# Shaping a nanobody against an SRPBCC family protein

Target, an SRPBCC family protein from Lactiplantibacillus: MTTALFTNQVLTQATPATVRALLADPLNLPAWATAITTVKPTATGYVLQRSGSVFDQPEQLQVTVGADQVVYHSEGGQLGYEIVFTMTPLAERTAVQEEVSLTTTPPSWLPLPLVKPVMQRDFQRKLGQLATLAEEQPNDD

Starting nanobody: QVQLQESGGGLVQAGGSLRLSCAVSGISVSSSFMYWYRQAPGKQRELVAIILFGGLAAYADSAKGRFTISRDNTKNTVYLQMDNLKPEDTAVYYCNAVSNGVDYWGQGTQVTVSS

Predicted starting complex, target first:
Amino acid sequence: MTTALFTNQVLTQATPATVRALLADPLNLPAWATAITTVKPTATGYVLQRSGSVFDQPEQLQVTVGADQVVYHSEGGQLGYEIVFTMTPLAERTAVQEEVSLTTTPPSWLPLPLVKPVMQRDFQRKLGQLATLAEEQPNDD
Amino acid sequence: QVQLQESGGGLVQAGGSLRLSCAVSGISVSSSFMYWYRQAPGKQRELVAIILFGGLAAYADSAKGRFTISRDNTKNTVYLQMDNLKPEDTAVYYCNAVSNGVDYWGQGTQVTVSS
Repeated sequence: MTTALFTNQVLTQATPATVRALLADPLNLPAWATAITTVKPTATGYVLQRSGSVFDQPEQLQVTVGADQVVYHSEGGQLGYEIVFTMTPLAERTAVQEEVSLTTTPPSWLPLPLVKPVMQRDFQRKLGQLATLAEEQPNDD
Repeated sequence: QVQLQESGGGLVQAGGSLRLSCAVSGISVSSSFMYWYRQAPGKQRELVAIILFGGLAAYADSAKGRFTISRDNTKNTVYLQMDNLKPEDTAVYYCNAVSNGVDYWGQGTQVTVSS
């Protein structure tokens, strides 16, 4: 059972394929989601570390790549979450939507009304960094 | 073994400031949800502030504009800077962490604000 948190959107001049390629490879995460410092591939996905996390259990990320979507599914961290990125061509630009959900019902210790707006703004900022990074990639015309 | 140890409480005049510290061992503050709660005599414990991984902070209405939660990842310590203190802020202040779905609590530190 999942719990929808928020949806953000950004426009980029990069193509849908360029955005999808960046998202499909989580080794790019430190370049736009900068709290993530280390990404290591595993047999089934990726292991993430965040800055200052010497004693934490590793966060495990699974990535599913579709034609117009990339799905991040994260477990093992402090909060299970899923992000669905959708790339939609709009004339000369790409709309990138992120839908962020918890993989569970909200835990009682998480004050969602206080936390959700703060998280949404932070995720919007990172989505903007992704858009900028995508525009900096070489064109494959 | 996870331990949370609060310090920095005490007696202060209204309008004054205190900085509370929560020294943490056994888990990383940078990858945990870290909270300050307080409980006045005869009242329910209430949330004061939370700091998320990544450093984002949120505050209860009673704390906004006066209190600041922060952390030092190298010292594995969380702080609560309390400014412009009021007698209504008199309470035992508790550090709380949630890591891997498990709650950890400190013993609390008393803050007393005299009028």

The site combined a helical surface (target L114, V115, V118, M119 and D122) with loop residues G52, S53, F55–Q57, G76–L79 and W109–P111. All structures and outcomes here were computed, and no affinity was measured. Numbering is sequential along each chain, without an antibody scheme. Each step altered the parent, the best design so far.

## N100Y

Binder N100, in CDR3, had no assignable contacts because the starting nanobody lacked a reliable pose. The binder with N100Y was predicted to bind far more avidly and became the parent. Y100 packed against target D56, Q57, G77 and Q78, hydrogen-bonded to the Q57 backbone, and bonded to Q78 through its own backbone. A broad ring with a polar tip probably suited these polar loops.

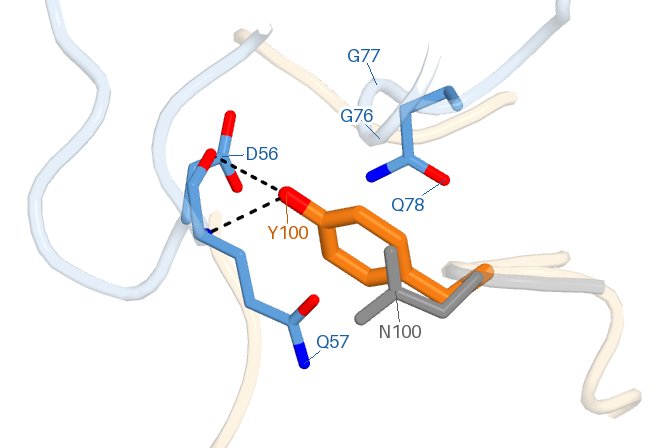
N100Y beside target D56, Q57 and G76–Q78, with the old side chain gray, the new one orange and target residues blue. Only one of the repeated predictions is pictured each time, with dashes for its possible hydrogen bonds; a bond that most other predictions lack is treated as absent in the text.

## Y100V

Binder Y100 bridged the target loops carrying Q57 and Q78. The binder bearing Y100V was predicted to stick worse than the parent. Only the backbone bond to Q78 survived at this position, although binder F53 gained packing on target R50. Valine apparently lacked the reach to span both loops.

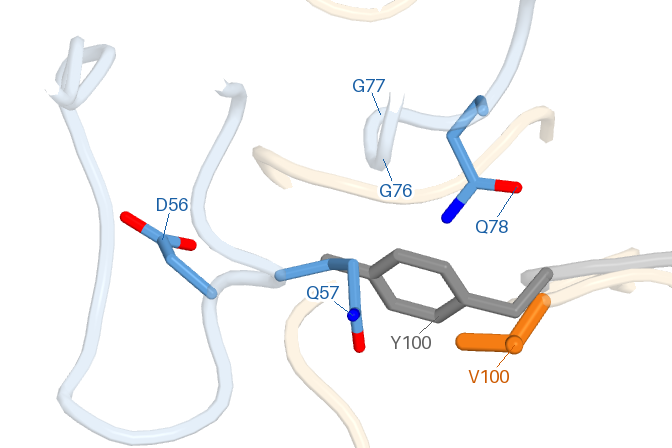
Y100V beside target D56, Q57 and G76–Q78.

## F33M

Binder F33, in CDR1, packed against target Q78, L79, W109 and L110. When F33M was introduced, predicted binding weakened greatly. No dependable pose remained, suggesting that a flexible hydrophobic chain could not replace the flat ring.

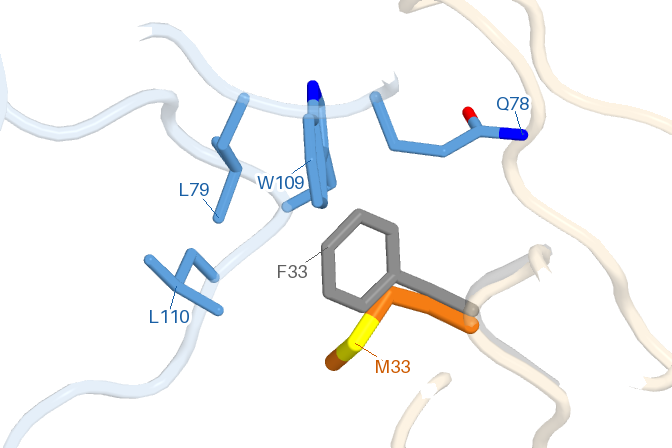
F33M beside target Q78, L79, W109 and L110.

## S28N/L52R

Binder S28, in CDR1, touched target S53 and hydrogen-bonded to the V54 and F55 backbone, while binder L52, in CDR2, packed on target V115 and M119. With S28N/L52R adopted, the modelled hold on the target was far weaker, and the pose became uncertain. A charge against the hydrophobic helix was a plausible cause, but neither substitution was tested alone.

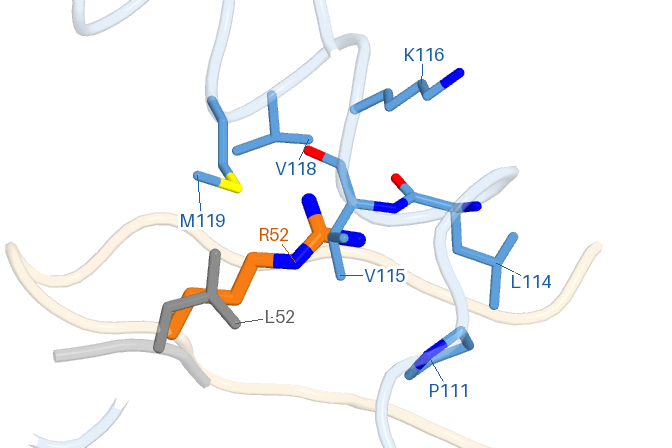
L52R laid onto the parent's pose, near target P111, L114–K116, V118 and M119.

## F33N

The parent's F33 lay against the largely nonpolar patch around target L79, W109 and L110. The F33N mutant was expected to bind far less avidly and could not be placed with confidence. As methionine had also lost the pose, ring shape probably mattered along with hydrophobicity.

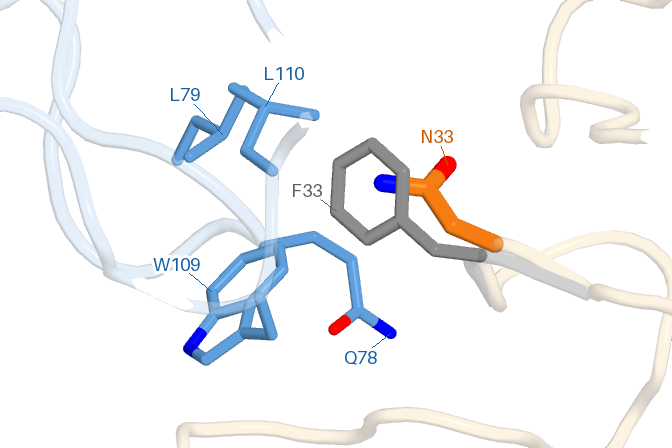
F33N laid onto the parent's pose, near target Q78, L79, W109 and L110.

## A57F

Binder A57, in CDR2, only grazed target V118. The binder with A57F was predicted to bind less avidly than the parent. The ring still only grazed V118. Binder L47 gained packing on target L114, but binder S30, I50 and L52 lost it on target G52, V115 and M119, respectively. The ring may have shifted the neighbouring contacts.

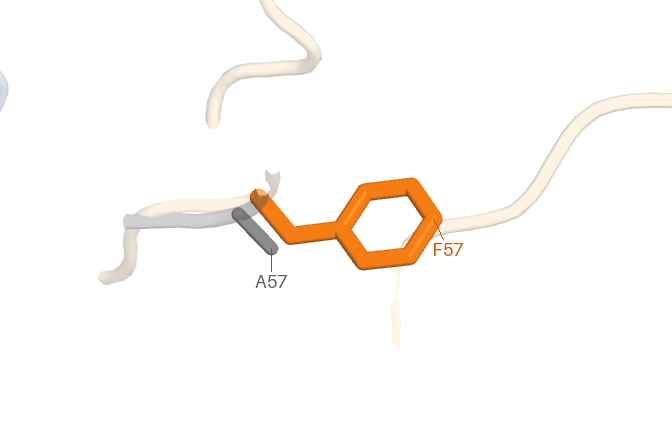
A57F, with no target residue close enough to be drawn.

## S28E/F33L

Binder S28 bonded to the target's V54 and F55 backbone, and binder F33 rested on the W109 patch. The binder bearing S28E/F33L was predicted to stick far worse, with no trustworthy pose. This fitted a need for a ring at 33, though the glutamate could have contributed.

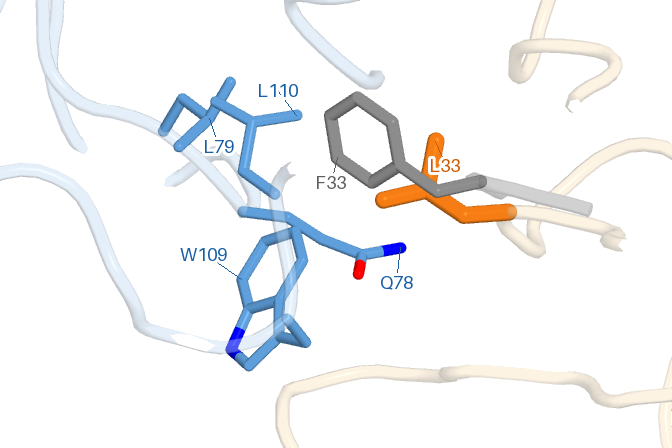
F33L beside target Q78, L79, W109 and L110.

## L52F

Binder L52 contacted V115 and M119 on the target helix. When L52F was introduced, predicted binding improved greatly, and this variant became the parent. F52 kept both contacts and added target V118, probably covering the hydrophobic face more fully. The gain came despite binder S30 losing its packing and hydrogen bond with target G52, and binder F33 losing target Q78.

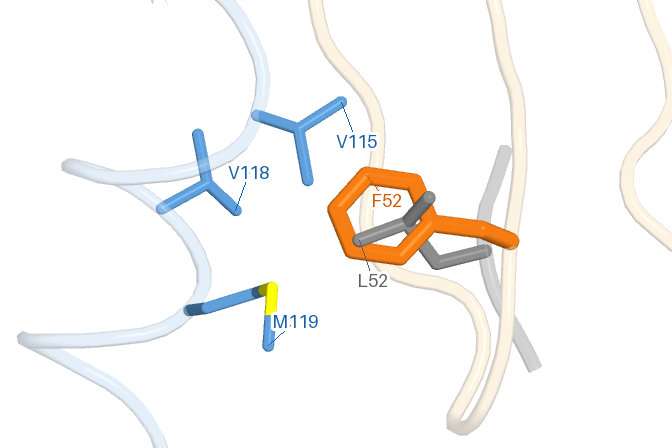
L52F beside target V115, V118 and M119.

## Y100N

In the new parent, Y100 still packed on target D56, Q57, G77 and Q78. With Y100N adopted, the target was expected to be held far more weakly. N100 made no lasting contact, although binder F33 regained target Q78. The better helix packing apparently could not replace the tyrosine.

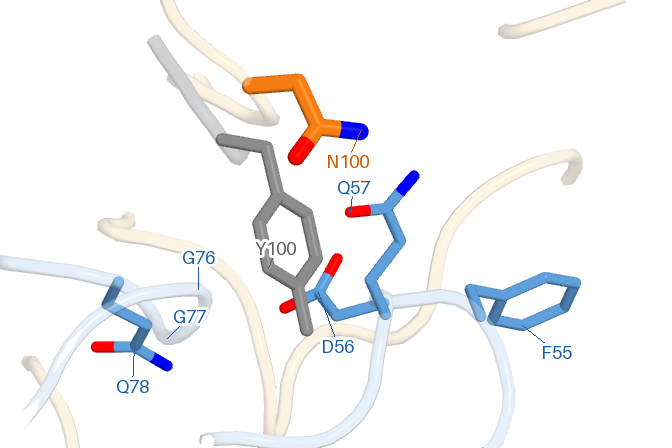
Y100N beside target F55–Q57 and G76–Q78.

## S99R/Y100N

Binder S99, in CDR3, brushed target Q78, next to the loop-bridging Y100. The S99R/Y100N mutant was predicted to bind far less avidly than the parent. R99 formed a salt bridge with target D56 and binder F33 regained Q78, which N100 scarcely reached. The charge pair did not appear to make up for the missing ring.

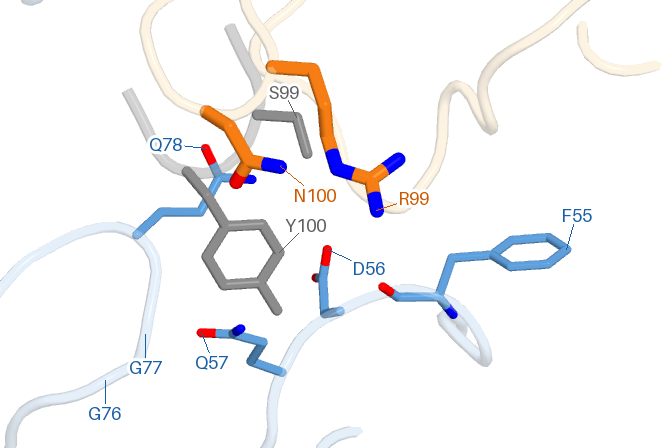
S99R/Y100N beside target F55–Q57 and G76–Q78.

## V98F

Binder V98, in CDR3, packed on target W109. The binder with V98F was predicted to bind far less avidly and had no reliable pose. The space beside the tryptophan was probably too small for a ring.

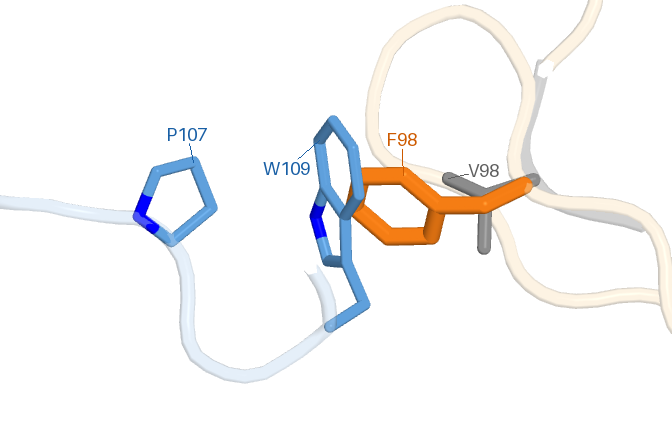
V98F laid onto the parent's pose, near target P107 and W109.

## S99G

Binder S99 had only a marginal contact with target Q78. The binder bearing S99G was predicted to stick far worse than the parent. G99 still brushed Q78, binder S30 recovered its contacts with target G52, and binder I50 lost target V115. These shifts hardly explained so large a drop; glycine may have loosened the loop presenting Y100.

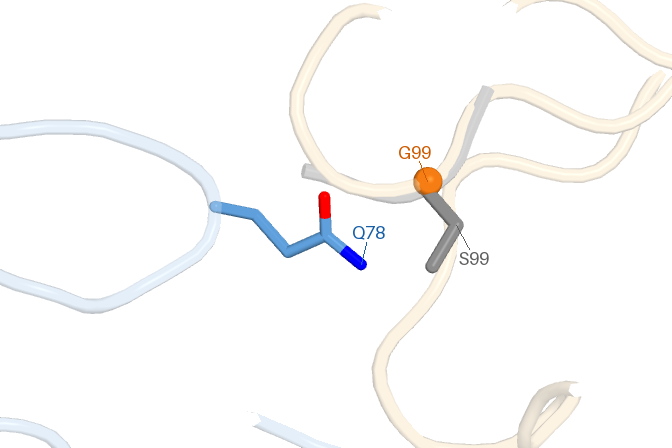
S99G beside target Q78.

## S28F

In this parent, binder S28 only skimmed target S53, F55 and D56. When S28F was introduced, predicted binding weakened. F28 found no steady partner, although binder S30 regained its contacts with target G52. This edge of the site seemed to offer no pocket for a ring.

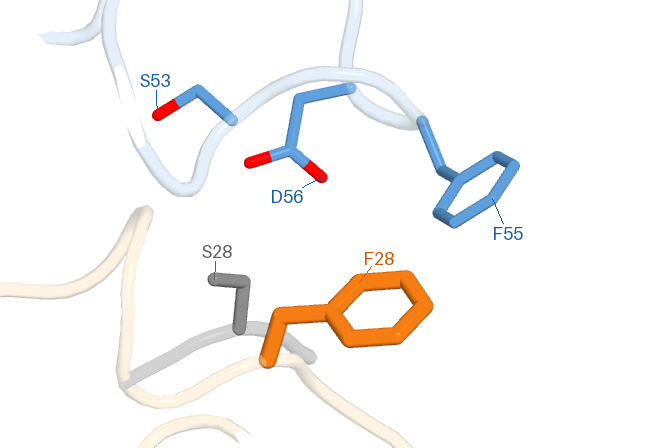
S28F beside target S53, F55 and D56.

## A57P/Y100N

Binder A57 grazed target V118, while binder Y100 joined the Q57 and Q78 loops. With A57P/Y100N adopted, the modelled hold was far weaker and the pose uncertain. Y100N alone had already been very costly, so proline's share could not be judged.

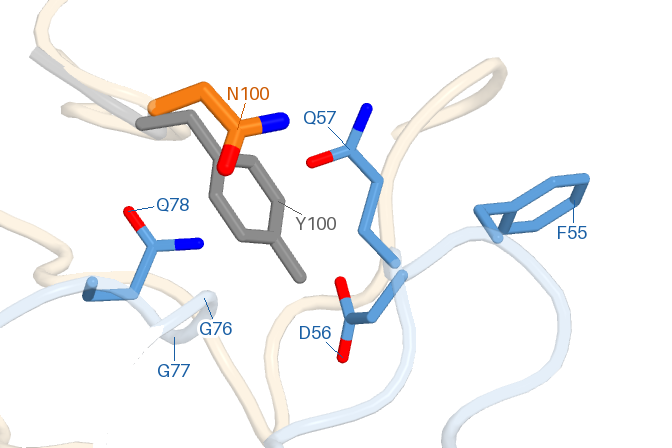
Y100N beside target F55–Q57 and G76–Q78.

## S28G/A57I

Binder S28 skimmed target S53, F55 and D56, and binder A57 grazed target V118. The S28G/A57I mutant was predicted to bind more avidly and became the parent. G28 lightly touched S53 and F55, and I57 still only grazed V118. The contacts did not explain the gain, and neither substitution could be credited separately.

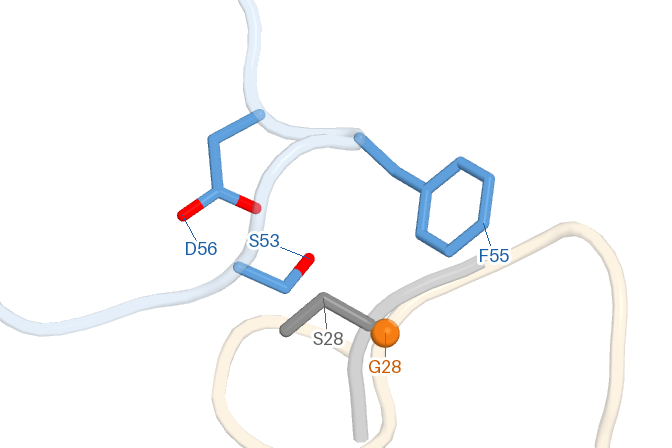
S28G beside target S53, F55 and D56.

## Y35F/V98L

Binder Y35, in CDR1, hydrogen-bonded to the target W109 backbone and packed on P111, while binder V98 packed on W109. The binder with Y35F/V98L was predicted to bind far less avidly, without a dependable pose. Loss of the hydroxyl, crowding at 98, or both could have been responsible.

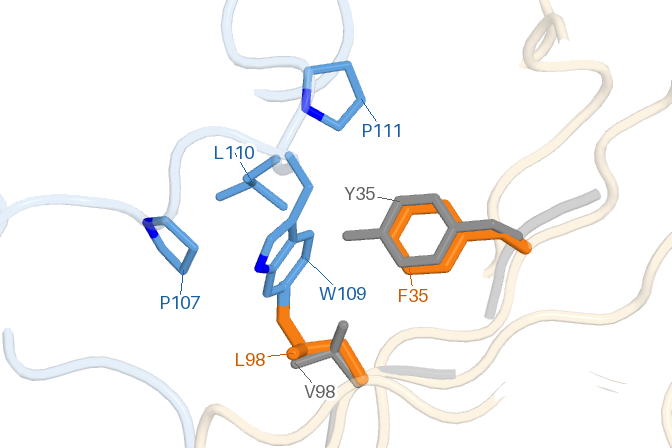
Y35F/V98L beside target P107 and W109–P111.

## The resulting design

The best design carried S28G/L52F/A57I/N100Y. It had a confidently modelled interface and was predicted to bind far better than the start.

Final nanobody: QVQLQESGGGLVQAGGSLRLSCAVSGIGVSSSFMYWYRQAPGKQRELVAIIFFGGLIAYADSAKGRFTISRDNTKNTVYLQMDNLKPEDTAVYYCNAVSYGVDYWGQGTQVTVSS

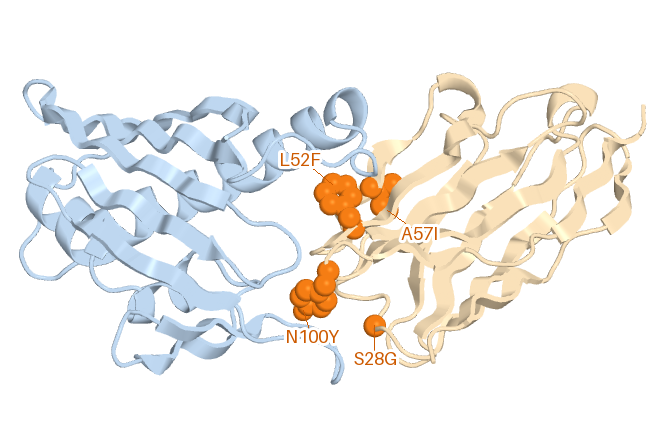
The final complex, with the target pale blue, the binder pale orange and side chains that differ from the start as orange spheres.

## What this target wants

The predictions favored three aromatic anchors on the binder: Y100 across the target's polar Q57 and Q78 loops, F33 against L79, W109 and L110, and F52 on helix residues V115, V118 and M119.

Around these, they favored keeping a compact binder V98 against target W109, and binder Y35 with its hydroxyl available to that residue's backbone. Binder L47, I50, F53, L56 and A58 supplied further nonpolar packing, and binder S31 hydrogen-bonded to target D56 and Q78, though none of these was varied. At the periphery, binder G28 and I57 were favored as a pair.

The predictions disfavored replacing the rings at binder positions 33 and 100, placing glycine at 99, or adding phenylalanine at 28, 57 or 98. Arginine at 52 was suspect, though tested only in combination. Rings were favored where they had a broad target surface to lie against.